# Meeting an Exposed Strand: A Nanobody Against Acetolactate Synthase

The target is acetolactate synthase from Rhodobacterales; the sequence used may be one domain of it. This enzyme carries out an early step in making branched-chain amino acids.

The chemical problem is a mixed surface. An exposed strand offers backbone groups that want hydrogen-bonding partners, greasy side chains that want to be covered, and polar or acidic side chains in between. A binder has to satisfy all of these at once, because a buried polar group without a partner is costly, and so is a charge pressed against grease.

Target: MAAENLLPVPSGQPVELSNVLLDTNPGELWVRFRFVAPKIGSNAGQITYDIAVVDMAHLCEVLAVPYVARHELDPARVVISFSDRALDFGVSSPDATQFFEAYRLEQSECVWEGF

Starting nanobody: EVQLQASGGGLVQAGGSLRLSCAASGRTSSLNVMAWFRQAPGKEREFVTAIYLSDGSTSYTDSVKGRFTISRDNAKNTVYLEMNSLKPEDTAVYYCATTKLQLAKGTTSELLFDYWGQGTQVTVSS

The two are predicted to dock like this:
């Protein structure tokens, strides 16, 4: 993972944006920001869900909010997802660790929706 | 910065076939999906089909499945719509559209498409 592609997050873990996916299959527009975060969910537990959720909220505010504004999108949901390895969207991989959080945007702020 | 030119429309009898073309020019290197929409007189524009440029997968609205086939020629930045077993209800202006945003398969809202062709008329007589 090249250092110039890493995004700063509160935990300091390495996080890289894989892609942004616009999705209306849930019946409304969801904008999915998909990241690779290789240190989540190891057996050693280097980055636990509780740590990652702080990083995800940060990325929603600093990356997702400006992206949605720049592209003039009106999503019902913003989804921040971490995977410990690159995966295609919708592909089941039982060996991969994935953490997700969804947010609603209110007045350009990420409001946590809870899963 | 991206221009789309749709062509190949015409008048055809029911049961007939047509092939539409959509040629993209300009800054095309980051396009992610090419789609066809259609608008019949007095109706709202509706999604017909799309091809996702990253993996070549396709999506079709139910009313055209089995009759229409979308394909691409990346060397010419051109997408084709082969329409078979045409019906009078296929009569419409057909528009091609694209975006640089990455859309999940099955995402069909026209509001997510940034670039549009002028359209080509398809008329199917009974």
């Amino acid at each position: 993972m090249a250092a110039e592609n890493l995004l700063p997050v509160p935990s300091g873990q390495p996080v890289e944006l894989s892609n942004v996916l616009l999705d209306t299959n849930p019946g409304e527009l969801w904008v999915r920001f998909r990241f690779v975060a290789p240190k989540i969910g190891s057996n050693a537990g280097q980055i636990t869900y509780d740590i990652a959720v702080v990083d995800m909220a940060h990325l929603c505010e600093v990356l997702a909010v400006p992206y949605v504004a720049r592209h003039e999108l009106d999503p019902a949901r913003v989804v921040i997802s971490f995977s410990d390895r690159a995966l295609d969207f919708g592909v089941s991989s039982p060996d991969a660790t994935q953490f997700f959080e969804a947010y609603r945007l209110e007045q350009s702020e990420c409001v946590w929706e809870g899963f | 910065e991206v221009q789309l030119q749709a062509s190949g429309g015409g008048l055809v009898q029911a049961g007939g076939s047509l092939r539409l073309s959509c040629a993209a020019s300009g800054r095309t290197s980051s396009l992610n999906v090419m789609a066809w929409f259609r608008q019949a007189p007095g109706k709202e524009r509706e999604f017909v089909t799309a091809i996702y440029l990253s993996d070549g997968s396709t999506s079709y609205t139910d009313s055209v499945k089995g009759r229409f086939t979308i394909s691409r020629d990346n060397a010419k930045n051109t997408v084709y719509l082969e329409m078979n077993s045409l019906k009078p209800e296929d009569t419409a202006v057909y528009y091609c559209a694209t975006t640089k945003l990455q859309l999940a398969k099955g995402t069909t809202s026209e509001l997510l498409f940034d670039y549009w062709g002028q359209g080509t008329q398809v008329t199917v007589s009974s």

Numbering runs sequentially along each chain as shown, not by an antibody scheme.

In the starting model, the nanobody's CDR3 does the work. Binder residues Q102 and A104 pair backbone to backbone with target L22. Binder L101, L103 and L112 cover L22, with L101 also reaching target H71. Further along, binder K105 and T107 hydrogen-bond around target T24 and N25.

Everything here is computed: a structure prediction model supplies the poses, its own score for the interface decides each verdict, and nothing has been tested at the bench. Each round mutates the template, meaning the best design so far.

## The CDR3 strand: positions 102 and 104

Round 1. Does A104→L strengthen how the binder holds onto the target?

Prediction: No, binding gets much weaker. A104 sits mid-CDR3, packing on target L21 and D23 while its backbone pairs with L22. With leucine there, the model finds no placement it trusts, so no new contacts can be read. A likely reason is size: leucine is much bulkier than alanine, and this pose may lack room for it. The template stays as it is.

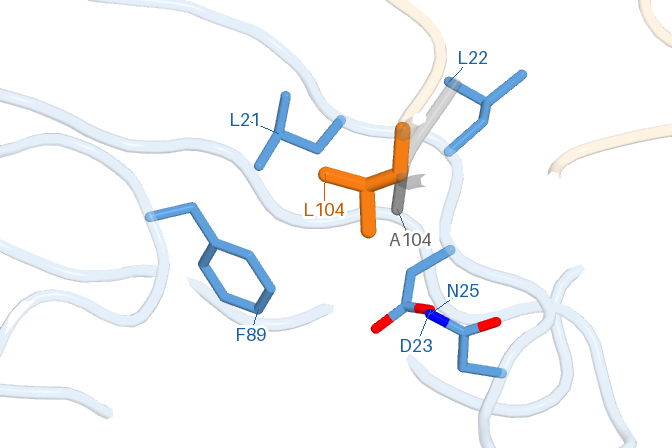
Close-up of A104→L with target residues L21, L22, D23, N25 and F89; the old side chain is gray, the new one orange and the target's residues blue. The close-ups each come from a single predicted structure, whose polar contacts are dashed; the text goes by what most predictions agree on, which may be fewer bonds.

Round 2. Is the Y52→W/A104→L variant going to bind the target worse?

Prediction: Yes, far worse. Y52 lies in CDR2 and has no lasting contact with the target, while A104 makes the contacts described above. The interface again dissolves into uncertainty. The bulk of leucine at 104 may be the problem once more, though this pair alone cannot say what the tryptophan contributes. The template is unchanged.

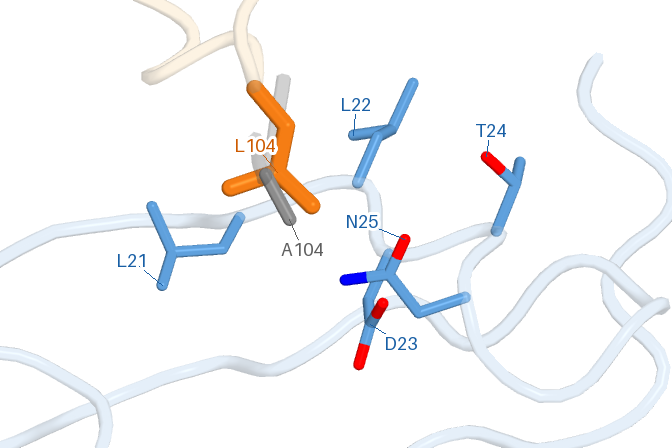
Close-up of A104→L, made alongside Y52→W, with target residues L21, L22, D23, T24 and N25.

Round 3. Does the Q102→F variant show enhanced affinity over the template?

Prediction: No, it is strongly diminished. Q102 hydrogen-bonds to target N19, packs on N19 and L21, and pairs through its backbone with L22. The phenylalanine version has no dependable pose. Phenylalanine's side chain cannot hydrogen-bond as glutamine's does, so losing the link to N19 may matter in this arrangement. The template carries on without it.

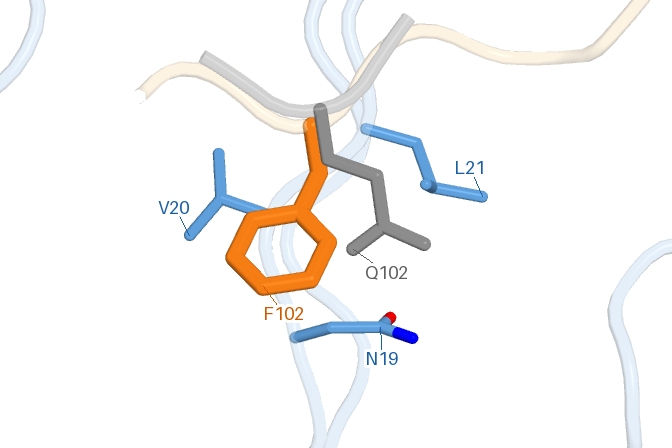
Close-up of Q102→F with target residues N19, V20 and L21.

## CDR1 and the later part of CDR3

Round 4. If N32→Q/L111→P were adopted, would it be worth keeping for binding purposes?

Prediction: Yes, binding improves with it. N32 is in CDR1 and L111 is late in CDR3. Neither has a steady target contact before the change, and neither gains one after it. The contacts therefore don't explain the improvement, and the two mutations cannot be credited separately. Both enter the template.

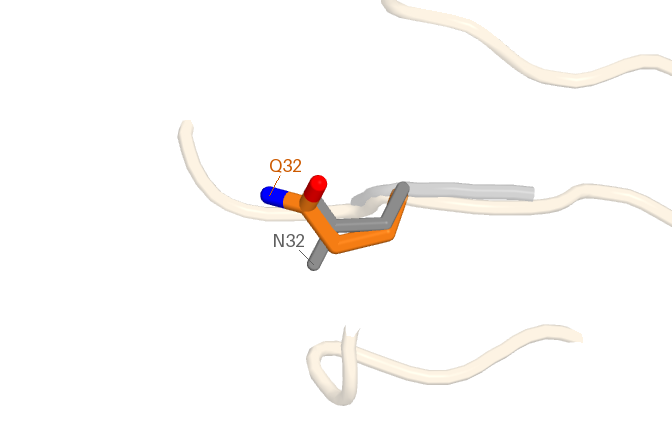
Close-up of N32→Q, with no target residue close enough to be drawn.

Round 5. What happens to binding if we go with A104→L on this new template?

Prediction: It gets much weaker. A104 still packs on target L21 and D23 and still pairs with L22, and leucine again leaves the model without a believable pose. Bulk remains the plausible cause, since the surroundings of 104 look much as they did before. Alanine stays in the template.

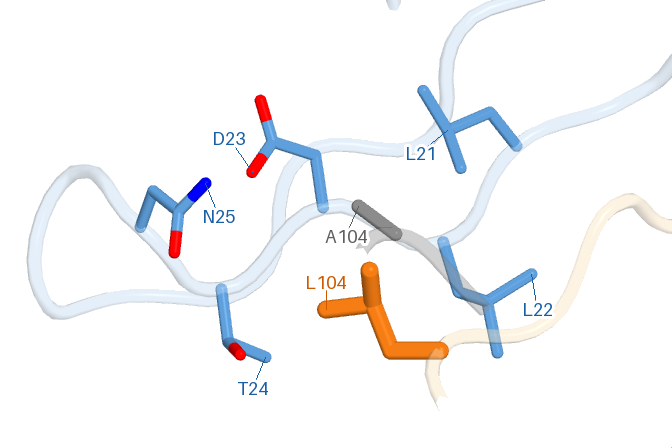
Close-up of A104→L on the updated template, with target residues L21, L22, D23, T24 and N25.

Round 6. Would the A104→G/G106→P/T107→S variant bind the target weaker than the template, or stronger?

Prediction: Much weaker, most likely. Besides A104's contacts, T107 hydrogen-bonds to target T24, both side chain and backbone, and packs against it; G106 only brushes T24 and N25. None of this survives as a reliable interface. Glycine has no side chain to keep up alanine's packing, which may contribute, but the three mutations can't be separated. The template is kept.

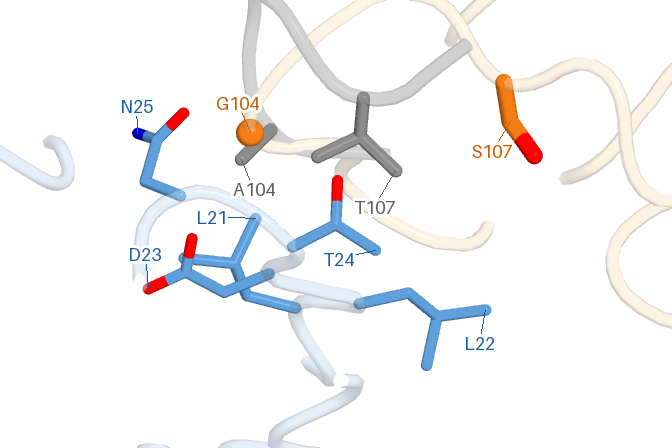
Close-up of A104→G and T107→S with target residues L21, L22, D23, T24 and N25.

Round 7. Does A104→M/S109→R strengthen how the binder holds onto the target?

Prediction: No, binding gets far weaker. A104 is the packing and pairing residue, while S109, further along CDR3, just grazes target T24. The model cannot place the double variant with any conviction. Methionine is long and arginine is both long and charged, so crowding is a reasonable guess, without saying which mutation matters more. The template does not move.

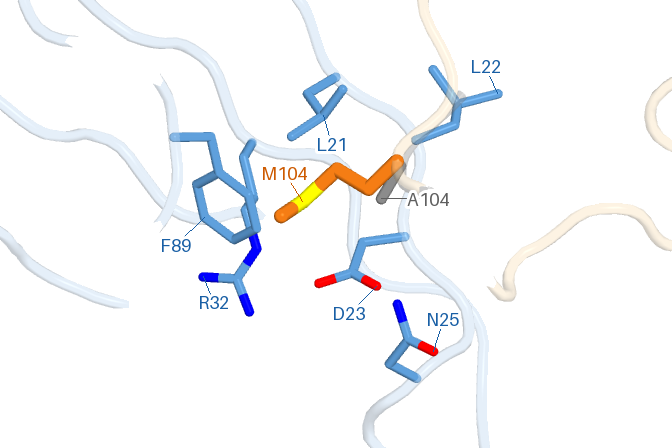
Close-up of A104→M, laid onto the earlier design's pose, with target residues L21, L22, D23, N25, R32 and F89.

## CDR2: position 52

Round 8. Is the Y52→W variant going to bind the target worse?

Prediction: No, better. Y52 has no steady target contact, and neither does the tryptophan that replaces it. One large aromatic ring takes the place of another, and nothing in the contacts accounts for the gain. W52 joins the template.

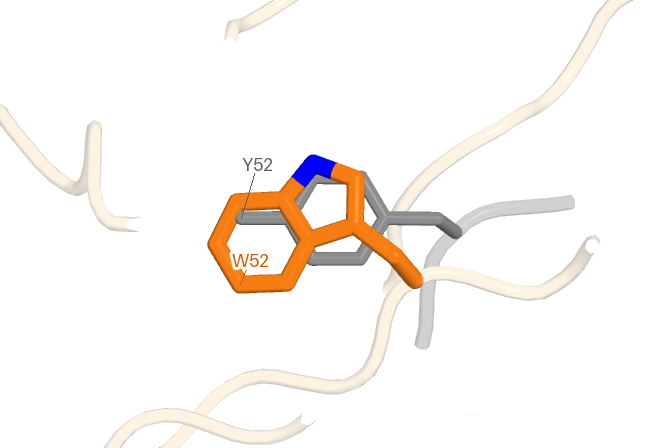
Close-up of Y52→W, with no target residue close enough to be drawn.

## CDR3 from 102 to 109

Round 9. Does the Q102→F/A104→L/S109→L variant show enhanced affinity over the template?

Prediction: Yes, greatly enhanced. The whole pose shifts. F102 gives up glutamine's hydrogen bond to target N19 but packs on N19 and L21, and its backbone now pairs with V20 as well as L22. L104 keeps the pairing with L22 and packs on D23 and F89, while L109 lands on L21.

CDR1 joins in too: binder T28 hydrogen-bonds to N5 through its backbone, and S29 hydrogen-bonds to N5 and E16. In exchange, L103's packing on L22 and the K105 and T107 hydrogen bonds to N25 and T24 disappear. The likely reason is that greasy side chains suit the greasy target residues once the pose has moved. F102 and L104 each fail alone in earlier poses, so the credit belongs to the set. All three mutations enter the template.

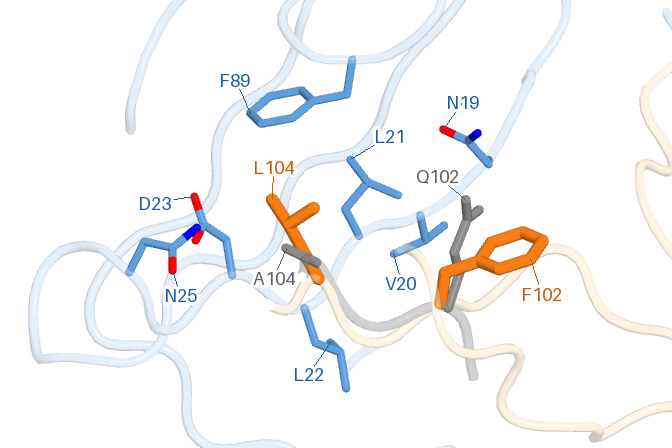
Close-up of Q102→F and A104→L with target residues N19, V20, L21, L22, D23, N25 and F89.

## CDR1 and CDR3 side by side

Round 10. If T28→K/Q32→H/D114→Q were adopted, would it be worth keeping for binding purposes?

Prediction: No, binding declines sharply with it. In the shifted pose, T28's backbone bonds to target N5, Q32 hydrogen-bonds to N19, and D114, late in CDR3, hydrogen-bonds to H71. The variant yields no pose worth reading. Glutamine lacks the negative charge that may help aspartate hold a histidine, but the three mutations arrive together and share the blame. The template stands.

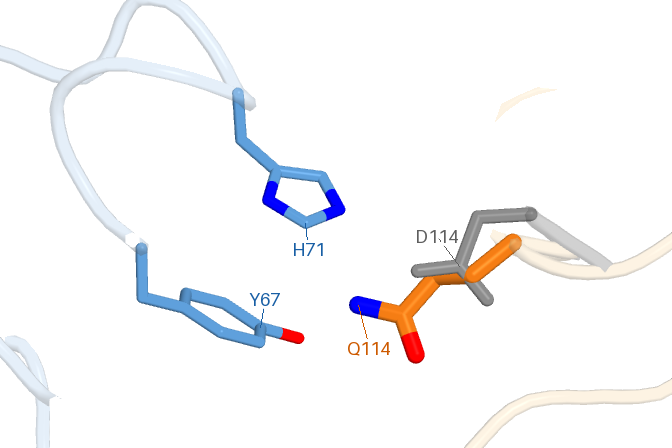
Close-up of D114→Q, laid onto the earlier design's pose, with target residues Y67 and H71.

Round 11. What happens to binding if we go with S30→N/F102→G/L112→S?

Prediction: It gets much weaker. S30 in CDR1 hydrogen-bonds to the backbone of target L17 and S18 and packs on S18. F102 covers N19 and L21 while pairing with V20 and L22, and L112 lightly touches L22. The model loses its grip on all of them. Glycine cannot replace the packing of an aromatic ring, a probable factor that this trio does not isolate. Nothing is carried forward.

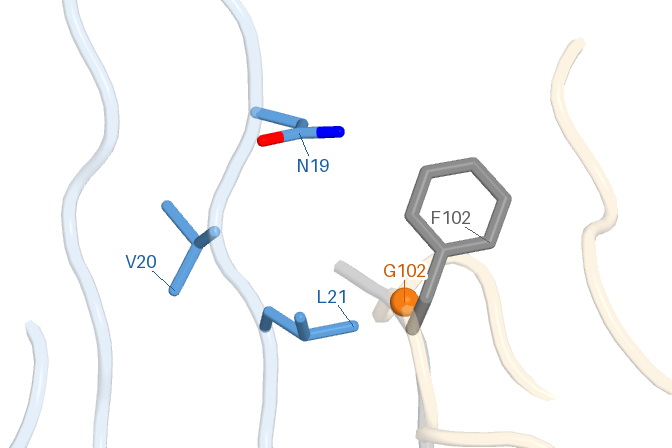
Close-up of F102→G with target residues N19, V20 and L21.

Round 12. Would the L101→Q/G106→A variant bind the target weaker than the template, or stronger?

Prediction: Much weaker, most likely. L101 nestles against target V20, L22, Y67 and H71, and G106 hydrogen-bonds to N25 through its backbone. Neither arrangement can be recovered with confidence. Glutamine is polar where leucine is greasy, a poor match for V20 and L22, though the alanine at 106 may also play a part. The template keeps both original residues.

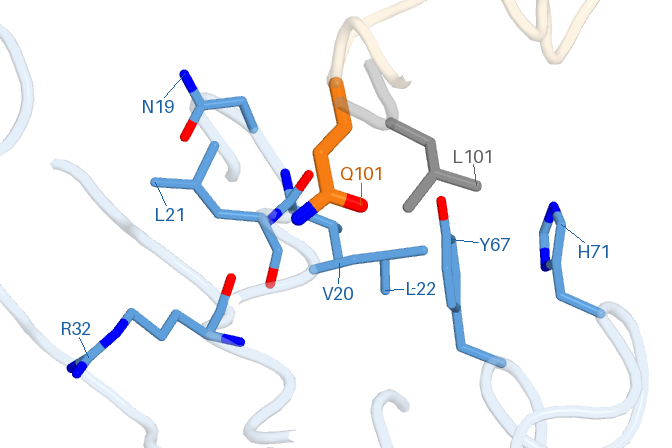
Close-up of L101→Q, laid onto the earlier design's pose, with target residues N19, V20, L21, L22, R32, Y67 and H71.

Round 13. Does L104→R strengthen how the binder holds onto the target?

Prediction: No, binding gets far weaker. L104 packs on target D23 and F89 and pairs through its backbone with L22. Arginine might seem attractive beside the acidic D23, yet the predicted interface falls apart. Its charge probably sits badly where leucine meets the aromatic F89. This mutation stands alone, so the loss is its own. L104 remains.

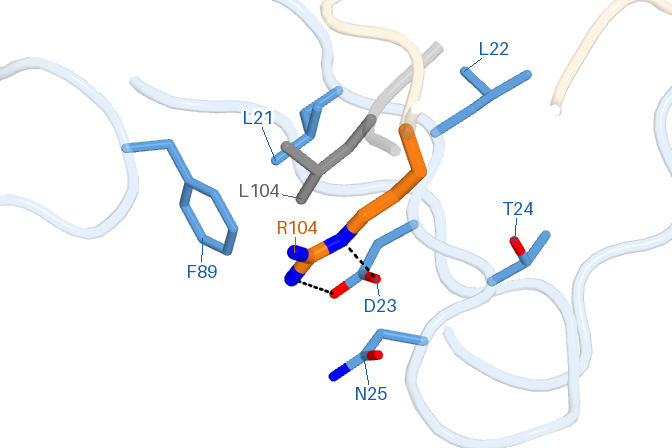
Close-up of L104→R with target residues L21, L22, D23, T24, N25 and F89.

Round 14. Is the K100→Y/L101→V/L109→R variant going to bind the target worse?

Prediction: Yes, far worse. K100 pairs with target V20 backbone to backbone, L101 fills the space around V20, L22, Y67 and H71, and L109 packs on L21. The changed design has no trustworthy placement. Valine is smaller than leucine and arginine brings charge to a greasy contact; either could hurt, and the round cannot tell them apart. The template is untouched.

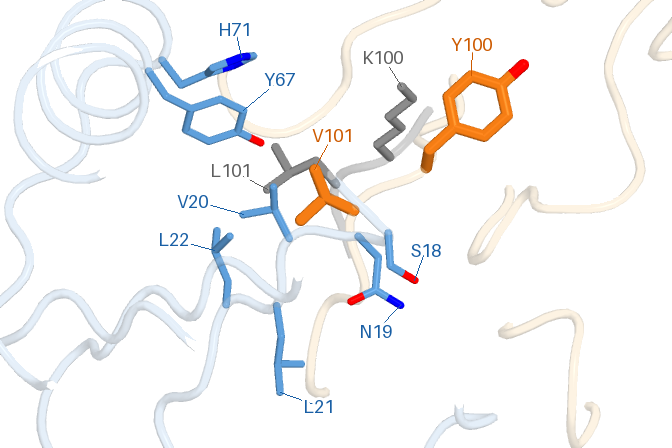
Close-up of L101→V and K100→Y with target residues S18, N19, V20, L21, L22, Y67 and H71.

## Position 104 and its neighbours

Round 15. Does the L104→I variant show enhanced affinity over the template?

Prediction: Yes, enhanced. I104 keeps the backbone pairing with target L22 and the packing on D23 and F89, and adds packing on L21. Nearby, L103 returns to L22 and L109 reaches F89, while G106 loses its backbone hydrogen bond to N25. Isoleucine is as greasy as leucine but branches closer to the backbone, a shape that seems to fit better here. I104 goes into the template.

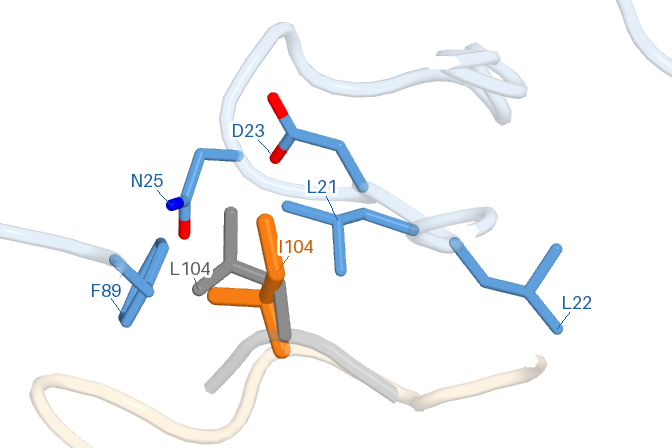
Close-up of L104→I with target residues L21, L22, D23, N25 and F89.

## From CDR1 to the 101 side chain

Round 16. If S29→Q/F102→N/L103→M were adopted, would it be worth keeping for binding purposes?

Prediction: No, binding declines steeply with it. S29 hydrogen-bonds to target N5 and E16, F102 packs on N19 and L21 while pairing with V20 and L22, and L103 packs on L22. No convincing interface remains. Asparagine is small and polar, so it probably cannot cover L21 as phenylalanine does, but the other two mutations may contribute. The template is retained.

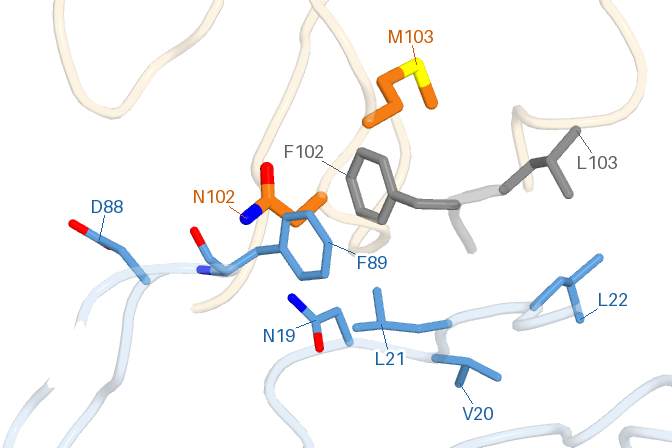
Close-up of F102→N and L103→M, laid onto the earlier design's pose, with target residues N19, V20, L21, L22, D88 and F89.

Round 17. What happens to binding if we go with L101→F/I104→V/G106→E?

Prediction: It gets much weaker. L101 packs on target V20, L22 and H71, I104 covers L21, D23 and F89, and G106 skims F89. The model can no longer settle the binder in place. Each replacement alters size or charge at a close-fitting spot, which may be enough to upset it, but no single one can be blamed. All three original residues stay.

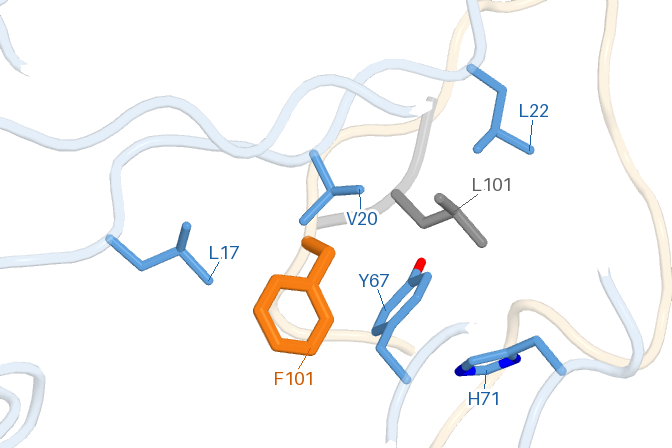
Close-up of L101→F with target residues L17, V20, L22, Y67 and H71.

Round 18. Would the L101→K variant bind the target weaker than the template, or stronger?

Prediction: Much weaker, most likely. This lone mutation puts lysine where leucine packs on target V20, L22 and H71, and the modelled interface is lost. A positive charge is a poor partner for the greasy V20 and L22, which is the simplest inference. Leucine keeps its place.

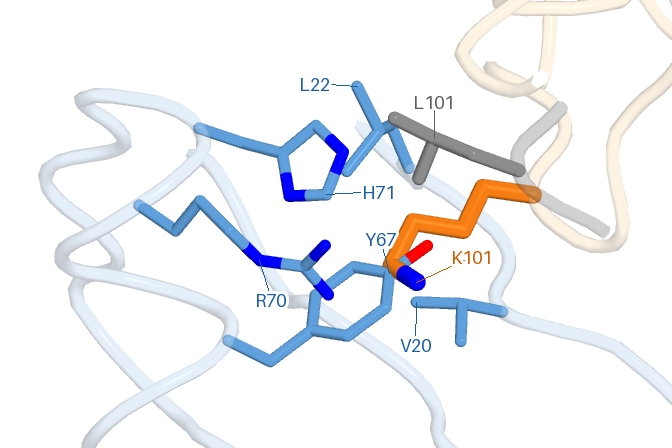
Close-up of L101→K, laid onto the earlier design's pose, with target residues V20, L22, Y67, R70 and H71.

## The whole interface

The overall best is the design from round 15, predicted to bind far better than the starting nanobody. It carries N32→Q, Y52→W, Q102→F, A104→I, S109→L and L111→P.

Final design: EVQLQASGGGLVQAGGSLRLSCAASGRTSSLQVMAWFRQAPGKEREFVTAIWLSDGSTSYTDSVKGRFTISRDNAKNTVYLEMNSLKPEDTAVYYCATTKLFLIKGTTLEPLFDYWGQGTQVTVSS

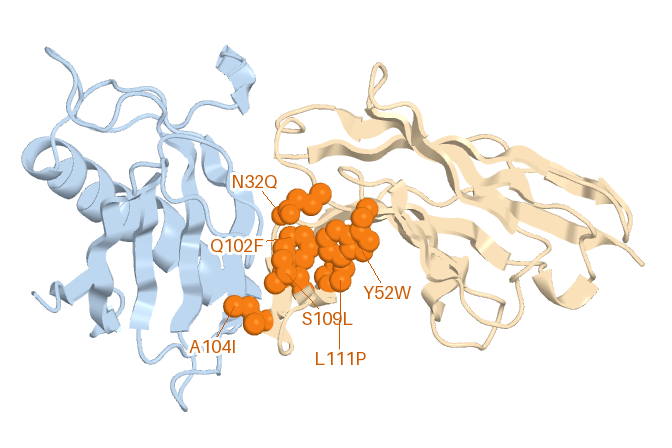
The whole final complex, target pale blue and binder pale orange, with the side chains that differ from the start as orange spheres.

## What this target wants from a binder

The predictions favor a CDR3 that pairs with the target strand through its backbone, here at binder positions 100, 102 and 104, while covering the strand's greasy side chains.

Position 101 wants leucine against V20, L22 and H71. Lysine fails there on its own; glutamine, valine and phenylalanine fail only in company, so the case against them is softer. Position 104 wants a greasy side chain for L21, D23 and F89, with isoleucine predicted better than leucine and arginine clearly unsuitable. Positions 102 and 109 favor phenylalanine and leucine over L21 and its neighbours, though these arrived together with the change at 104.

CDR1 favors hydrogen-bonding residues. R27 reaches the backbone of E4 and L6, S29 holds N5 and E16, S30 holds the backbone of L17 and S18, and Q32 holds N19. In CDR3, D114 holds H71. Changes at 29, 30, 32 and 114 in the shifted pose all fail, but always alongside others, so keeping these residues is the cautious choice rather than a proven need. The same caution applies to G106.

What to avoid is charge at 101 or 104, and probably at 109, where arginine fails only in combination. The gains from W52 and from the Q32 and P111 pair have no explanation in the contacts at the time they appear.

The broadest lesson is about context. Leucine at 104 and phenylalanine at 102 each fail alone in the early poses, yet both belong to the set that shifts the binder into a predicted better one. A failed single mutation is a verdict on that pose, not on the residue forever.